Interviewer: The target is cystatin A3 from Acytosteliaceae: MLGSIKPHEVDAEVIAAVNAVRADSKLAAIQGSFVPVQAGSQVVAGTNYFVKVEVNGGFVHLRIFKALNGEYSLHSIQEGKTLEEPITYF

The starting minibinder is: DVLDLFLRRNRETQAVYDQLGGDPEAQEILEELAREAKALYRLLADPSISAGFRAKVTRRMLKVFDSYEEQFRRLIERRRRQ

Designer: Every complex discussed here is a computed model, and every binding outcome is a prediction drawn from it, not a measurement.

Interviewer: What does L7H do to the binder?

Designer: The mutant scores above the starting design and becomes the parent. In the binder's first helix, leucine rests against the target's loop residue N69. Histidine keeps that contact and adds a hydrogen bond, so a polar partner probably suits this amide better, even though binder Y41 loses touch with it.

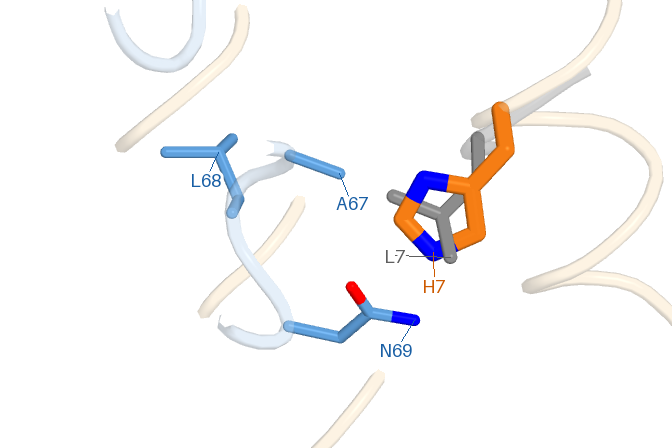
L7H beside target A67, L68 and N69, with the old side chain gray, the new one orange and target residues blue. Dashes in these pictures mark polar contacts in a single prediction; the text follows the consensus of the predictions, so the two can differ.

Interviewer: And G21P?

Designer: Predicted binding is much weaker. Binder G21 sits in the loop between the first two helices and only grazes target Y89. With proline, the model cannot place the binder reliably. The loop may need a backbone shape that glycine allows and proline's ring forbids.

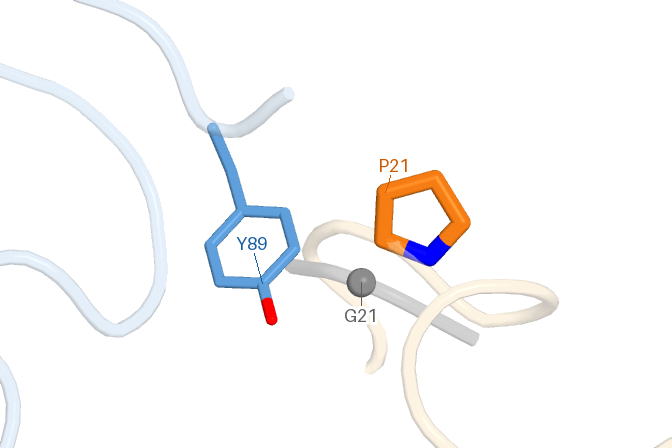
G21P near target Y89.

Interviewer: How does A34G fare?

Designer: It scores far below the parent. Alanine, in the binder's second helix, lies against target V44, while the glycine mutant has no dependable binding pose. Removing the methyl group probably costs both a snug hydrophobic contact and some helix stability.

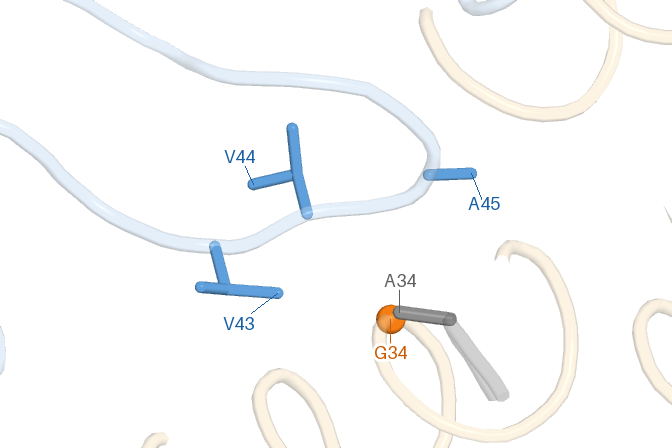
A34G with target V43, V44 and A45.

Interviewer: What about Y17F, in the first helix?

Designer: This mutant is predicted to bind much more tightly, and it is the new parent. Tyrosine hydrogen-bonds to target Q42 and leans on target Y89. Phenylalanine gives up the bond but keeps the ring contact. Meanwhile, the backbone of binder G22 and binder Q27 both gain hydrogen bonds to target S4. Losing the hydroxyl may let this end of the binder settle more favorably.

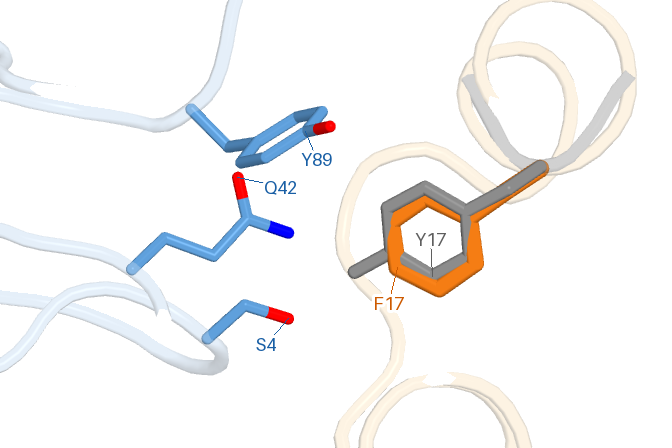
Y17F among target S4, Q42 and Y89.

Interviewer: What happens with N10G?

Designer: We expect a much weaker binder. The first-helix asparagine hydrogen-bonds to the backbone of target A45, whereas glycine makes no lasting contact. Binder Q14 also loses its bond to target N48, and binder G22 its bonds to target S4. That suggests the asparagine helps position the whole helix, although glycine could also loosen the helix itself.

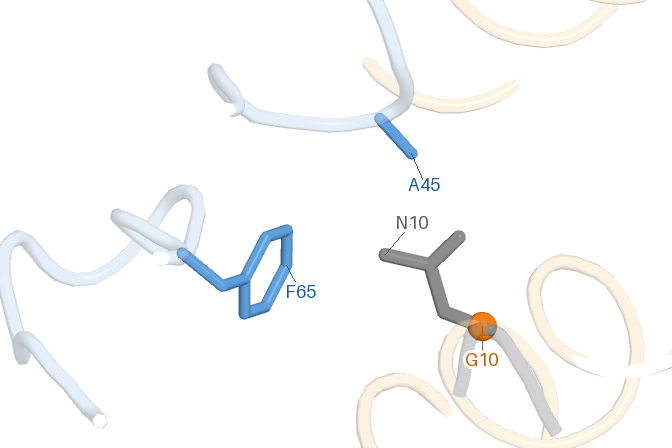
N10G near target A45 and F65.

Interviewer: How does E31Y/K38M/Y41W compare?

Designer: It scores far below the parent. All three edits lie in the second helix, and each widens its reach on the target. Y31 adds L2 and G3 to the existing V43 contact, M38 adds A45 to L68, and W41 adds N69 to L68. Some hydrogen bonds appear elsewhere, but those from binder G22 to target S4 vanish. Broader contact brings no predicted benefit here, and no one edit can be blamed.

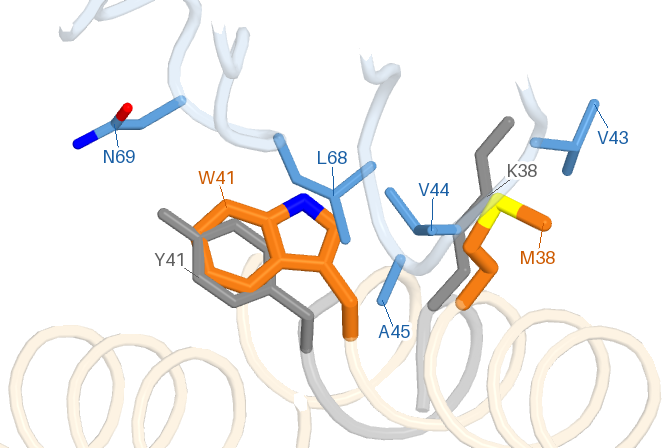
K38M and Y41W with target V43, V44, A45, L68 and N69.

Interviewer: And E31L on its own?

Designer: Predicted binding is far weaker. Leucine touches target V43 just as glutamate does, so the local contact doesn't explain it. Farther away, binder G22 loses its bonds to target S4, and binder D18 no longer lies against target Y89. Glutamate may suit a partly exposed site better than a hydrophobic residue does.

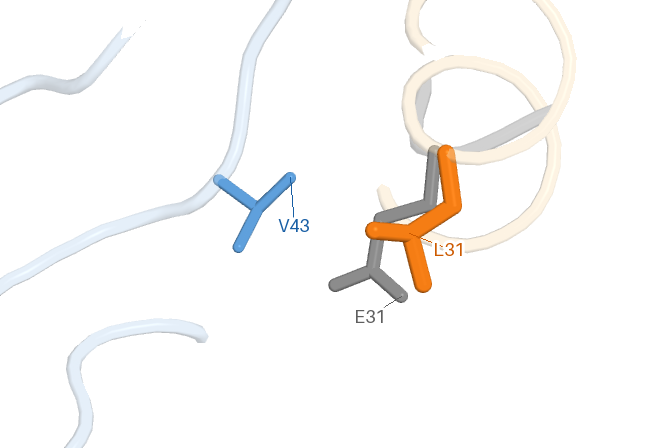
E31L beside target V43.

Interviewer: What comes of D18N?

Designer: It is predicted to bind much more weakly. The first-helix aspartate forms a salt bridge with R63, on a target strand, and a hydrogen bond with target Y89. Asparagine hydrogen-bonds to both but is neutral. As the shapes are so alike, the lost charge is the likely cause, though the binder's G22 bonds and E31 contact also disappear.

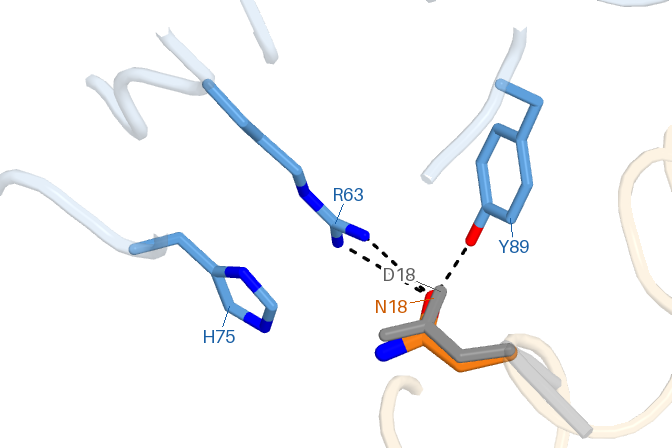
D18N with target R63, H75 and Y89.

Interviewer: And D18Y at the same position?

Designer: That mutant scores far below the parent, with no trustworthy placement on the target. Tyrosine also lacks the charge to pair with target R63, and its ring may crowd the space that aspartate fills.

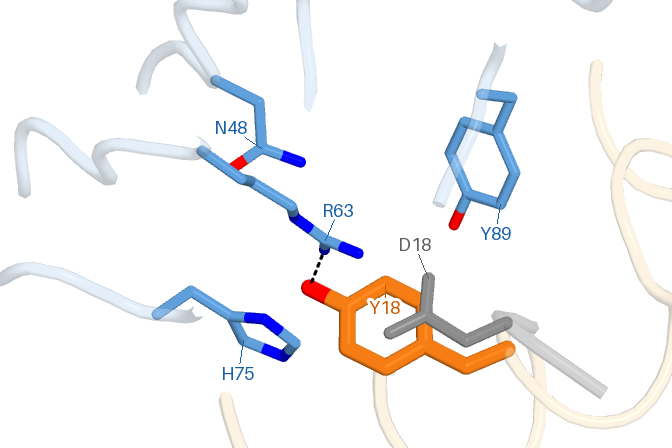
D18Y among target N48, R63, H75 and Y89.

Interviewer: What does A34I give?

Designer: A much weaker binder is expected. The parent's alanine nestles against target V44 and A45, but with isoleucine the model finds no convincing complex. A side chain that branches so near the backbone probably cannot fit there. Taken with the glycine result, this points to a narrow preference in size.

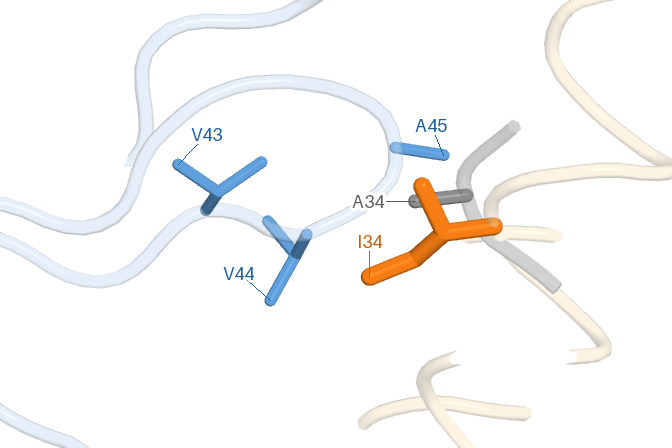
A34I facing target V43, V44 and A45.

Interviewer: Where does H7F/G21P/Q27D land?

Designer: Far below the parent in predicted binding. Its pose is too uncertain to read contacts from. The edits replace the histidine beside target N69, the loop glycine, and a second-helix glutamine that hydrogen-bonds to target S4, Q42 and the V43 backbone. G21P alone has the same effect on an earlier parent, so we learn little about the other two.

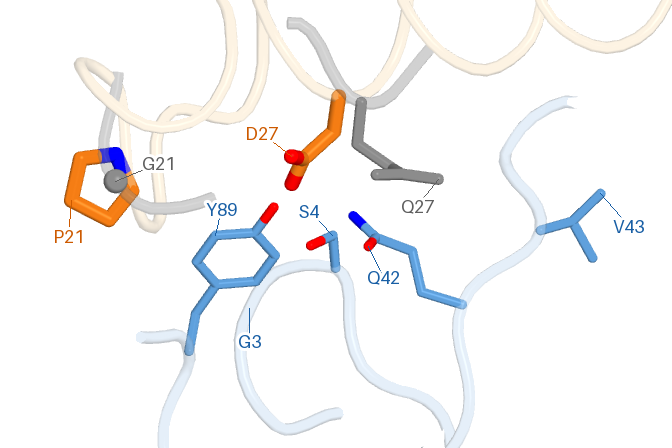
Q27D and G21P with target G3, S4, Q42, V43 and Y89.

Interviewer: What about F6H/D18S/G22F?

Designer: Predicted binding is much weaker, and the binder's position is unresolved. In the parent, F6 covers target L68, D18 pairs with target R63, and the G22 backbone bonds to target S4. The mutant makes a hydrophobic contact more polar, removes a charge and puts bulk in the loop. The lost charge could be enough, but the effects cannot be separated.

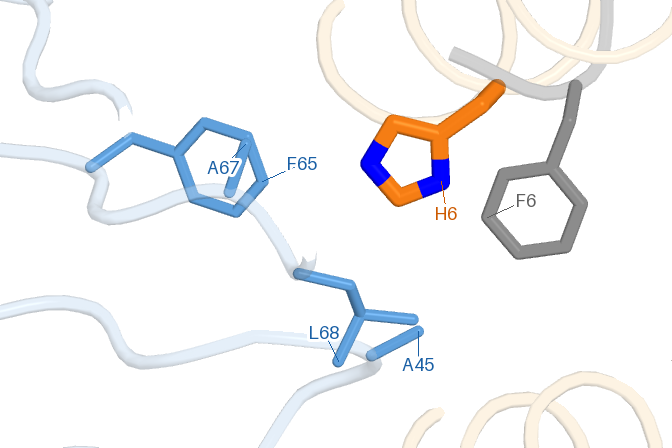
F6H, with the mutant laid onto the parent's pose, near target A45, F65, A67 and L68.

Interviewer: How does Q27S do?

Designer: It is predicted to bind far more weakly. Glutamine's long arm and amide link target S4, Q42 and the V43 backbone. Serine only brushes S4, and the binder's G22 bonds and E31 contact go too. Serine is polar, but apparently too short to sustain this network.

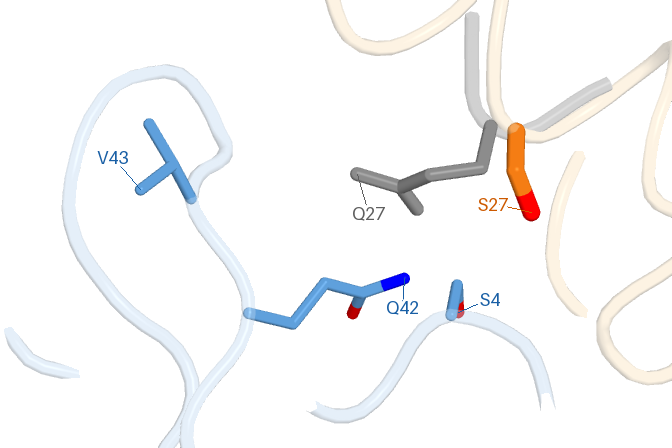
Q27S with target S4, Q42 and V43.

Interviewer: And Q14M/L30Q/K38L?

Designer: The mutant scores above the parent and takes its place. At binder position 14, methionine keeps the contact with target V44 and trades a hydrogen bond to target N48 for contact with target F65. Binder Q30 still meets V44, and binder L38 still meets target L68. Elsewhere, binder F17 shifts from target Y89 to Q42, binder Y41 regains target N69, and binder G22 loses its bond to the target S4 backbone. Hydrophobic side chains plausibly suit F65 and L68, but the credit belongs to the edits as a set.

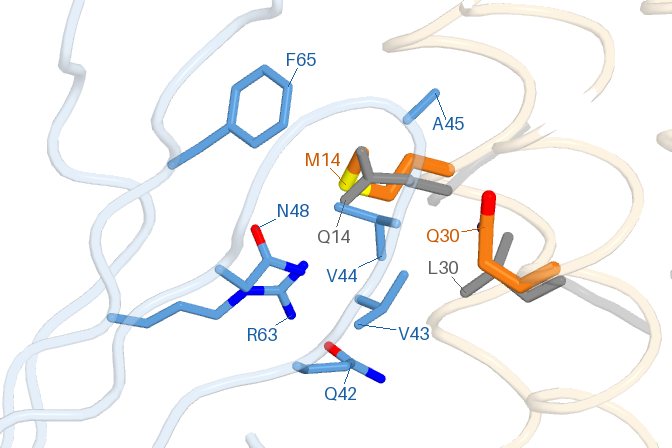
Q14M and L30Q with target Q42, V43, V44, A45, N48, R63 and F65.

Interviewer: What is the prediction for D18F/A37E/Y41G?

Designer: It is expected to be a much weaker binder, and no reliable pose emerges. The edits remove the salt bridge to target R63, put a charge where alanine skims target A45 and L68, and strip away the ring that rests on target L68 and N69. Any of these could contribute, and the result agrees with the other replacements of D18.

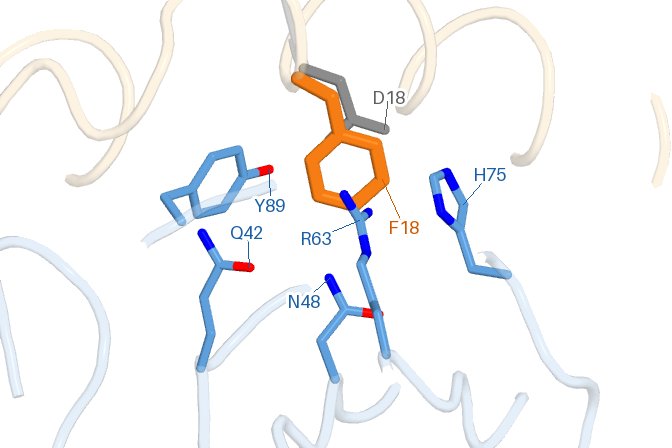
D18F, with the mutant laid onto the parent's pose, among target Q42, N48, R63, H75 and Y89.

Interviewer: And A34M?

Designer: Predicted binding is weaker, so the parent stays. Methionine keeps alanine's contacts with target V44 and A45 and also reaches target V43 and L68. Being flexible and unbranched, it may bend out of a tight space as isoleucine cannot, but apparently at a cost that the extra contacts don't repay.

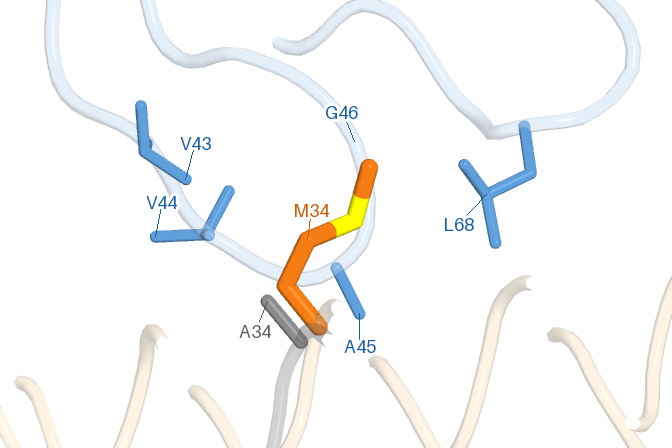
A34M with target V43, V44, A45, G46 and L68.

Interviewer: Which design is best overall?

Designer: The one carrying L7H/Q14M/Y17F/L30Q/K38L. It scores far above the starting design, and its interface is modeled with confidence. Its sequence is: DVLDLFHRRNRETMAVFDQLGGDPEAQEIQEELAREALALYRLLADPSISAGFRAKVTRRMLKVFDSYEEQFRRLIERRRRQ

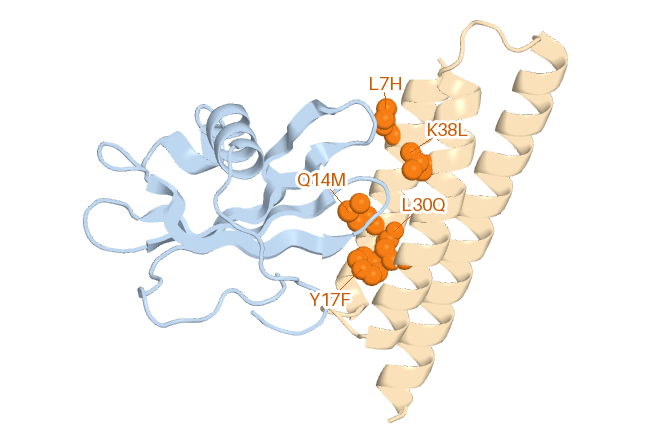
The whole final complex, with the target pale blue, the binder pale orange and side chains that differ from the start as orange spheres.

Interviewer: So what does this target want from a binder?

Designer: The predictions favor a close fit around the target's V44–A45 loop, held by specific polar contacts. Binder position 18 needs a negative charge, supplied here by aspartate, to pair with target R63. Position 10 favors asparagine, which bonds to the target's A45 backbone, and position 27 favors glutamine, long enough to reach target Q42 and the V43 backbone. Alanine does best at position 34, against the loop itself.

The models also prefer phenylalanine to tyrosine at binder position 17, histidine to leucine at 7 beside target N69, and glutamate to leucine at 31. Binder M14 meets target V44 and F65, Q30 meets V44, and F6, L38 and Y41 gather around target L68, though none of these is tested alone.

The predictions argue against neutralizing binder D18, shortening N10 or Q27, making A34 larger or smaller, and putting proline at loop position 21. They also caution against adding bulk just to touch more of the target, since a mutant can gain contacts and still be predicted to bind more weakly.